# Antibody mutations against a HicB-like antitoxin

The target is a HicB-like antitoxin domain-containing protein from Sphingomonadaceae.

Target sequence: MTHYIGVVHKDADSSYGIAFPDLPGCFSAGESLAELERNAIEALELFLDGEDVEAFPASDMTDIRAGLPEDDQGAMLMAVPFVRSGGRTVRVNFTVDAATLAAIDAAAKRRKLSRSAFLVSAAHNEMSGAH

Starting Fv (heavy chain H: and light chain L:, each numbered sequentially): VH: DVKLVESGGGLVKPGGSLKLSCAASGFTFSSYSMSWVRQTPEKRLEWVAIINSDGSVSYYSDSVKGRFTISRDNAKNTLYLQMSSLKSEDTAMYYCTRVIRRSKDGDGEGYWGQGTSVTVSS VL: DIQMTQSPASLSASVGETVTITCRASGNINKYLAWYQQKQGKSPQLLVYNADNLADGVPSRFSGSGSGTQYSLKINSLQPEDFGSYYCQHYYLWSSTFGGGTKLEIK

Predicted complex (target, then binder):
Amino acid sequence: MTHYIGVVHKDADSSYGIAFPDLPGCFSAGESLAELERNAIEALELFLDGEDVEAFPASDMTDIRAGLPEDDQGAMLMAVPFVRSGGRTVRVNFTVDAATLAAIDAAAKRRKLSRSAFLVSAAHNEMSGAH
Amino acid sequence: DVKLVESGGGLVKPGGSLKLSCAASGFTFSSYSMSWVRQTPEKRLEWVAIINSDGSVSYYSDSVKGRFTISRDNAKNTLYLQMSSLKSEDTAMYYCTRVIRRSKDGDGEGYWGQGTSVTVSS
Amino acid sequence: DIQMTQSPASLSASVGETVTITCRASGNINKYLAWYQQKQGKSPQLLVYNADNLADGVPSRFSGSGSGTQYSLKINSLQPEDFGSYYCQHYYLWSSTFGGGTKLEIK
């Protein structure tokens, strides 16, 4: 289980926001700190889905604080857990016609992905409603 | 191939409004934060706004805060920028961008669209 | 907001030379810095991300370095296709700013 340190902010007339110094572009929001924490956990799962977590090392809270810009030194910090699902690859088999398989492999190659990586990505898009 | 195509630019008078769109394809749009960046006639690049992957959080540069609204429709793979109270200083080429998140093996091209031109003039 | 100071604003060099472009941030950006190349009439193209990672397809004669507030892009053995404009960008936390740009011209 890895914990990423989030930097929390709130204006008087807004919800809570959180951004992750170790994960550029990963941020979330919530109307309460409890909701923020739940939403932040989901944001980490979405951001790191299909990624090598080793490429995004988690910093200590002390290092995060030391690295914040002066204007953010007073910000609340939150340790948000990320649990990599199992980490175990499972072999699966399915049946598909040869022409469809060739199209899958061509599409995977265009994205510089293996067949397996492409199929997992496509399934994820469908499950999330990305059409 | 990653593809971002902006549209909706044009000529508008000061105080007017425009809505820009960016159609995305070739990647999992809902997994990425997205941004608008503009390039002035003087060739300076200025960040405009960022929106997270599910659209729940947005941040704006000080120059556009309160006047522009970034939004997204993940079902349509489309990013938007609603611009209001336009000023001559908003004249620029507006680019849709995918926010960098990968530390390796990322797509080295296709992070930016070709842009859509906005001119704010009397 | 963190401001980026990019230098030089313009640079004249010959094919085969080595050049260095620098960006200084007004506060720590923890290597969340990108370098872009823009050729005339084209949108910017990513060269380097996270300060020192080459984007896919970028020639190894490009390299990025730096930490904290000081960052550099080095181009070894300039080629004719390397002439154009270069920009740095920070993307630390919830905001971003760009450097003022460097126009690299053939001598």

Every structure and outcome here is a computer prediction, not a laboratory measurement.

## CDR-H1 and CDR-L1

What happens when H:S33H, H:I100T and L:Y32S are combined? H:Ser33 hydrogen-bonds to the backbone of target Gly25, H:Ile100 grazes target Pro24, and L:Tyr32 lies against Pro21 and Pro24, bonding to the former's backbone.

Result: Predicted affinity decreases, and no reliable pose emerges. Histidine may crowd Gly25, but the three effects cannot be separated.

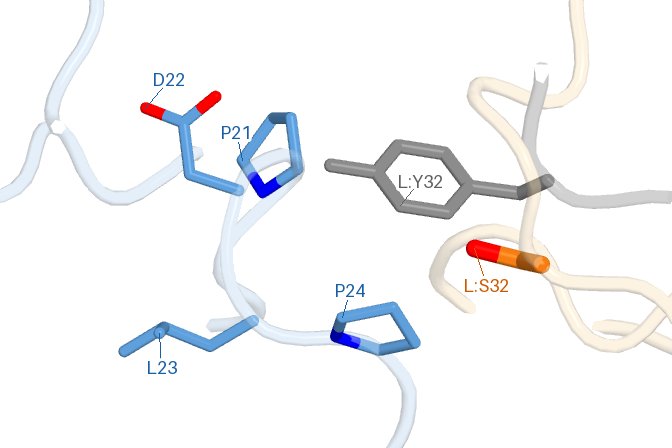
L:Y32S beside target Pro21 and Pro24, with the old side chain gray, the new one orange and target residues blue. Only one of the repeated predictions is pictured each time, with dashes for its possible hydrogen bonds; only those that persist from model to model count as bonds in the text.

Does H:G26E matter? H:Gly26 has no consistent contact with the target.

Result: The score is essentially unchanged. Glutamate makes no lasting contact either, and the starting design remains the current lead.

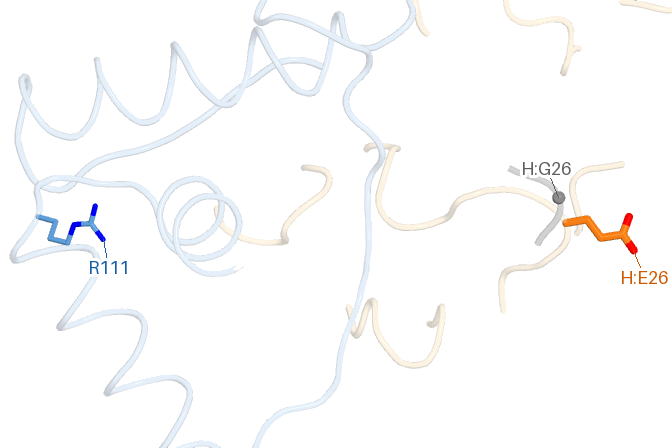
H:G26E with target Arg111.

What about L:Y32T alone, replacing the tyrosine that meets target Pro21 and Pro24?

Result: Predicted affinity holds level, and the mutation is not kept. Threonine only brushes the prolines, the hydrogen bond disappears, and H:Val57 loses target Phe27. The tyrosine's contacts appear dispensable here.

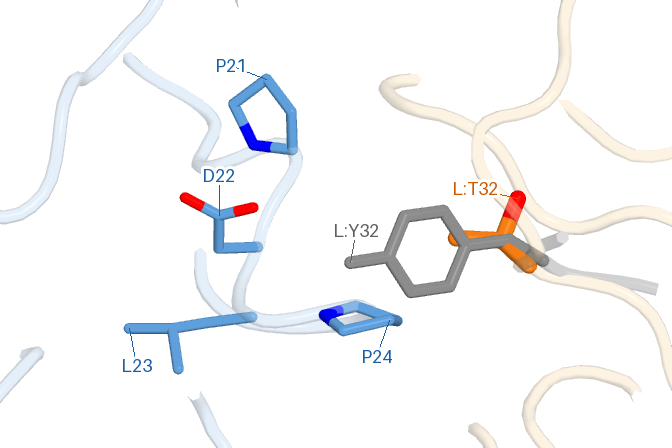
L:Y32T near target Pro21 and Pro24.

## CDR-H2 and the Phe27 strand

How does the mutant with H:V57E, H:S103T and H:K104R fare? H:Val57 rests on target Phe27, Ser28 and Ala29, H:Ser103 skims Phe56, and H:Lys104 has no stable partner.

Result: It is inferior by the score and cannot be placed confidently. A charge against this largely nonpolar strand is a plausible cause, though untested alone.

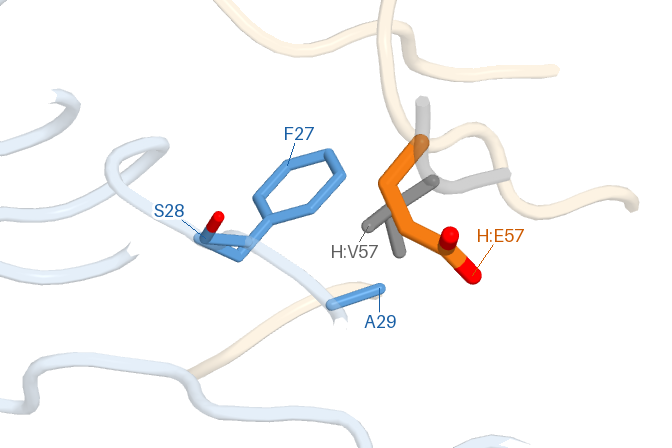
H:V57E beside target Phe27, Ser28 and Ala29.

What does H:I50P do? H:Ile50 sits against target Phe27.

Result: The modelled interface deteriorates sharply, leaving no dependable pose. Proline probably removes hydrophobic cover from Phe27 and, lacking a backbone NH, may distort the antibody's own strand.

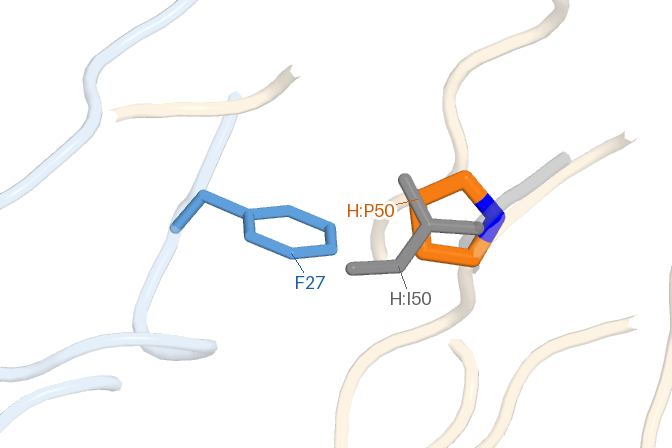
H:I50P next to target Phe27.

What follows from H:G26Y, H:N52V and H:V99T? H:Gly26 makes no steady contact, H:Asn52 touches target Phe27 and hydrogen-bonds to its backbone, and H:Val99 grazes Gly25.

Result: The trio is predicted to weaken binding greatly, and the pose becomes uncertain. Valine's side chain cannot replace asparagine's hydrogen bond, although the other mutations may contribute.

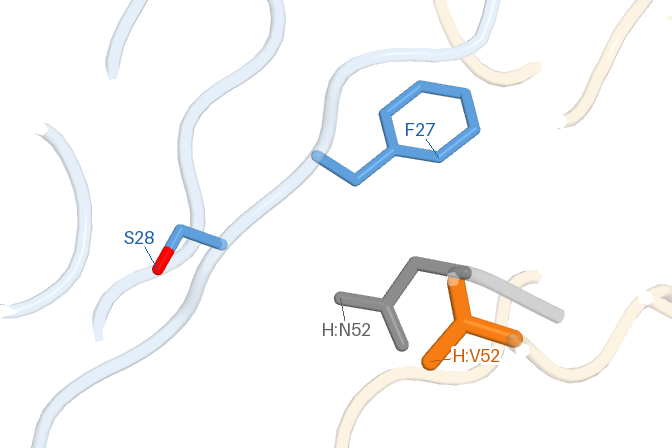
H:N52V beside target Phe27 and Ser28.

## CDR-H3

How does H:R102L compare with the current lead? H:Arg102 only just reaches target Glu51 and Phe56.

Result: The two are about level, so arginine stays. Leucine settles on target Pro24 and L:Tyr92 gains a hydrogen bond to the Gly67 backbone, without evident benefit.

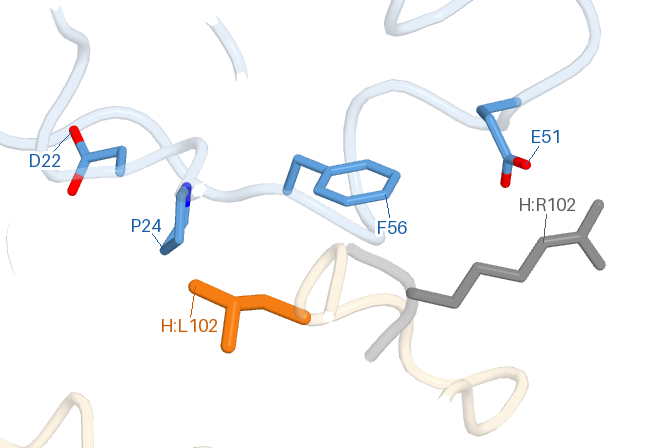
H:R102L among target Pro24, Glu51 and Phe56.

Does H:K104R alone change anything? H:Lys104 lacks a regular target contact.

Result: Predicted affinity stays put, and lysine is retained. Arginine finds no partner either, suggesting this mutation did not by itself cause the H:V57E mutant's decline.

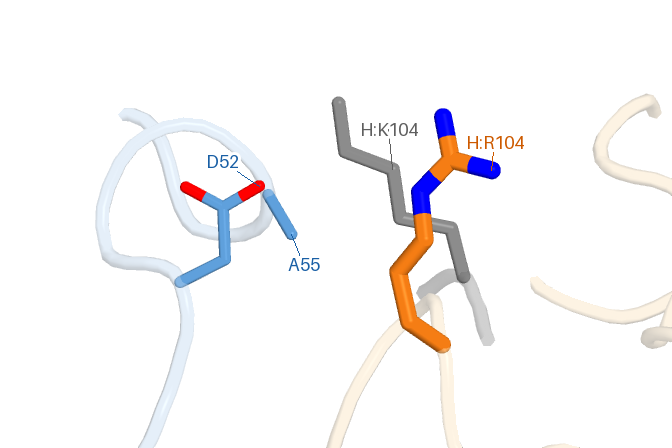
H:K104R near target Asp52 and Ala55.

What if H:R101K accompanies H:R102P? H:Arg101 touches target Phe47, bonds to its backbone and forms a salt bridge with Glu51, while H:Arg102 lightly contacts Glu51 and Phe56.

Result: The modelled interface improves, making this mutant the current lead. Lysine preserves arginine's interactions and also lies along Glu51, proline meets Pro24, and H:Ser103 settles on Phe56. Leucine also reached Pro24 without a gain, so loop stiffening or lysine's fit may be responsible.

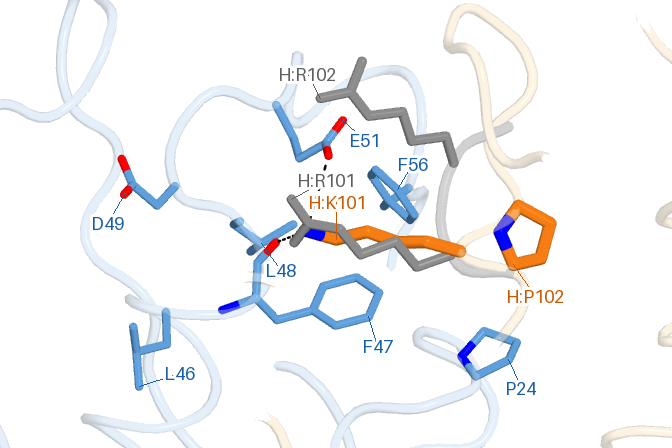
H:R101K and H:R102P with target Pro24, Phe47, Glu51 and Phe56.

## CDR-L3 and neighbouring loops

What is the effect of L:W94R? In the current lead, L:Trp94 covers target Val7, His9, Ala19 and Asp72.

Result: Predicted affinity increases, and the mutation is carried forward. Arginine gives up Val7 and Ala19, keeps His9 and forms a salt bridge with Asp72. Pairing that charge apparently outweighs the lost hydrophobic contact.

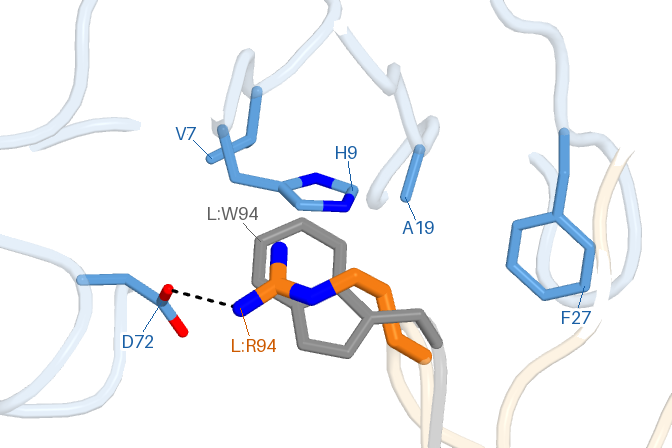
L:W94R among target Val7, His9, Ala19 and Asp72.

How do H:N52R, H:S56Q and L:Y91F perform together? H:Asn52 bonds to the target Phe27 backbone, H:Ser56 brushes Ala29, and L:Tyr91 leans on Pro24.

Result: This mutant is far inferior by the score, with no trustworthy pose. Arginine may be too long for asparagine's backbone bond. Both mutants replacing H:Asn52 fare badly, though neither isolates it.

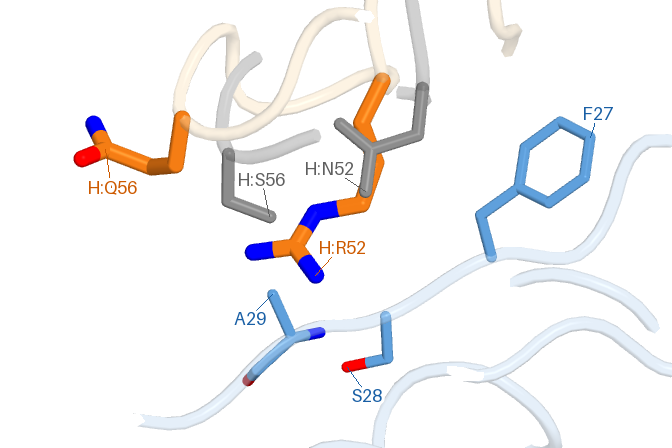
H:N52R and H:S56Q, overlaid on the earlier design's pose, with target Phe27, Ser28 and Ala29.

What comes of H:S31T, H:I100F and L:S96W? Neither serine contacts the target consistently, and H:Ile100 grazes target Pro24.

Result: The combination is predicted to strengthen binding and becomes the current lead. L:Trp96 covers Pro24 and Gly25, while H:Thr31 only brushes Leu46 and H:Phe100 still grazes Pro24. L:Tyr32 also gains a hydrogen bond to Asp22, and L:Leu93 reaches Val7. Tryptophan's broad ring plausibly suits this proline-glycine surface, but the credit belongs to the set.

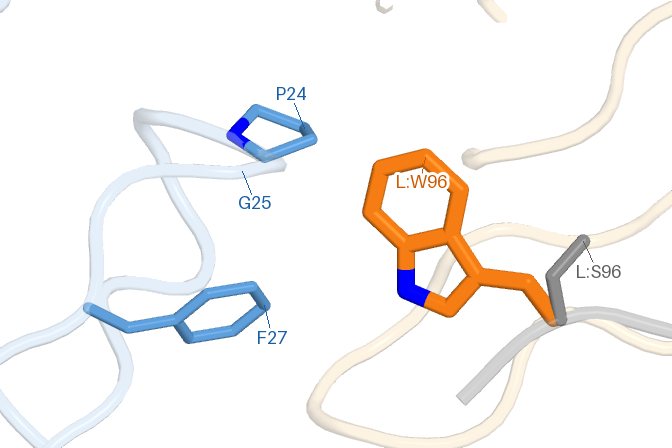
L:S96W beside target Pro24, Gly25 and Phe27.

## CDR-H3 and CDR-H2

Does H:D105V make a difference? H:Asp105 lightly touches target Ala55.

Result: Predicted affinity decreases, so aspartate stays. Valine has no lasting target contact. Losing so faint a touch hardly explains the drop, which may reflect loop shape.

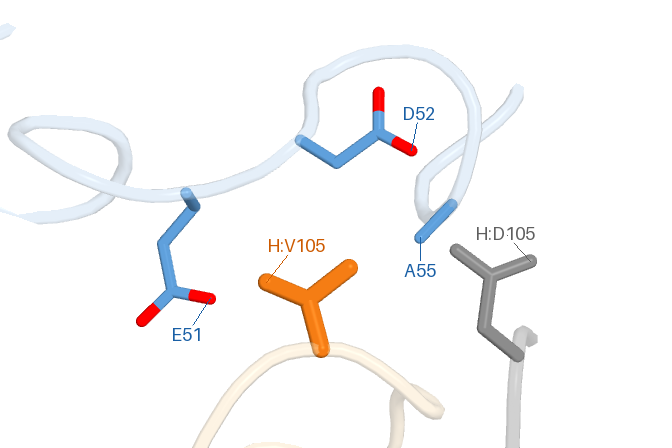
H:D105V near target Glu51, Asp52 and Ala55, with the old binder overlaid on the new pose.

What happens with H:I50D, where isoleucine meets target Phe27?

Result: The modelled interface deteriorates markedly. Aspartate still contacts Phe27 and H:Ser103 gains Ala55, but burying a charge against an aromatic ring is probably costly. Together with the proline mutant, this suggests a need for hydrophobic bulk on an undisturbed backbone.

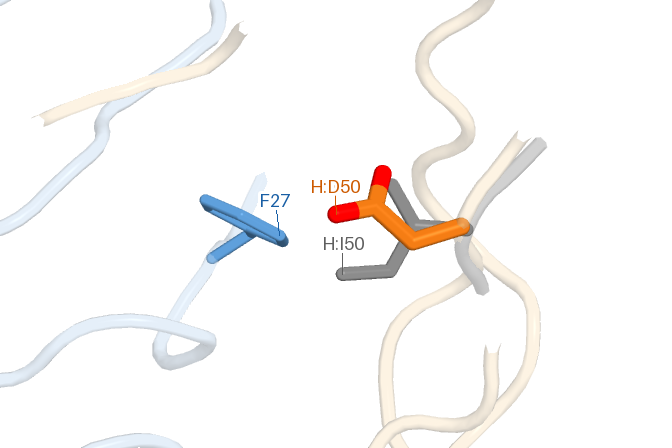
H:I50D next to target Phe27.

How does H:D107G fare? H:Asp107 has no steady target partner.

Result: The mutant is superior by the score and becomes the current lead. Glycine makes no steady contact itself, but H:Ser53 now meets target Leu46 and L:Tyr92 meets Leu68. The effect seems indirect, perhaps through a freer backbone or less negative charge near an acidic surface.

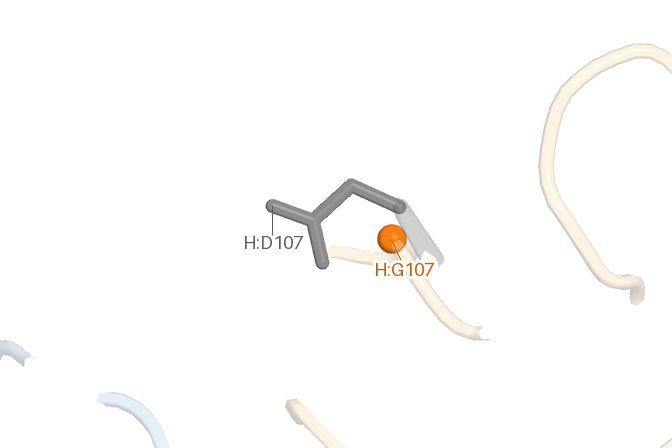
H:D107G, with no target residue close enough to draw.

What does H:P102V do? H:Pro102 now nestles against target Pro24 and Phe56.

Result: It is predicted to weaken binding greatly and is dropped. Valine merely skims Ala55 and Phe56. H:Lys104 loses its backbone bond to Ala55 and its Pro57 contact, and H:Ser53 leaves Leu46, although L:Tyr32 regains Pro24 and its Pro21 bond. Arginine and leucine served equally well in the starting design, so proline may matter by shaping this remodelled loop.

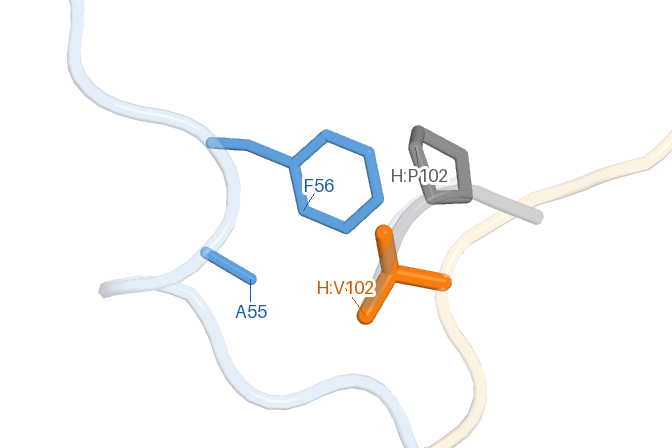
H:P102V near target Ala55 and Phe56, with the old binder overlaid on the new pose.

## The whole interface

The best design carries H:S31T, H:I100F, H:R101K, H:R102P, H:D107G, L:W94R and L:S96W. It is far superior to the start by the score, with a confidently modelled interface.

Final sequence: VH: DVKLVESGGGLVKPGGSLKLSCAASGFTFSTYSMSWVRQTPEKRLEWVAIINSDGSVSYYSDSVKGRFTISRDNAKNTLYLQMSSLKSEDTAMYYCTRVFKPSKDGGGEGYWGQGTSVTVSS VL: DIQMTQSPASLSASVGETVTITCRASGNINKYLAWYQQKQGKSPQLLVYNADNLADGVPSRFSGSGSGTQYSLKINSLQPEDFGSYYCQHYYLRSWTFGGGTKLEIK

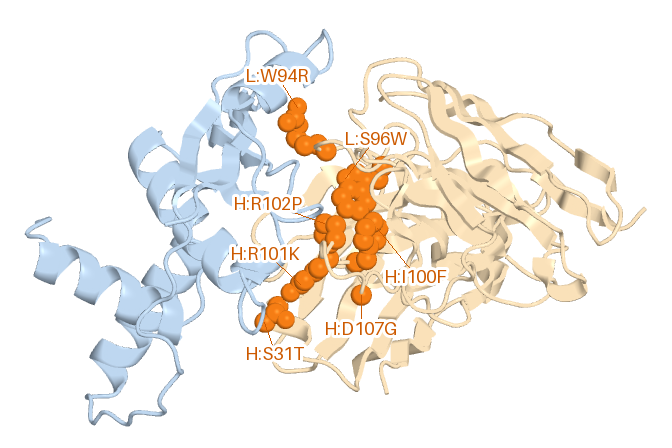
The final complex, with the target pale blue, the binder pale orange and mutated side chains as orange spheres.

What does this target want from a binder? Around target Phe27, the predictions favor hydrophobic H:Ile50 and H:Val57, with compact polar H:Asn52 and H:Ser33 bonding to the backbones of Phe27 and Gly25. Only position 50 among these is tested alone.

They also favor positive side chains facing the target's acids, H:Lys101 at Glu51 and L:Arg94 at Asp72. Rings suit the Pro24 patch, with H:Pro102 reaching across to Phe56 and probably L:Trp96 covering Gly25. Within CDR-H3, aspartate at 105 and glycine at 107 are preferred despite little direct contact.

The predictions argue against charge or proline at H:50, valine at H:102 or H:105 and, less certainly, replacing H:Asn52. The single mutations tried at H:26, H:104 and L:32 make little difference.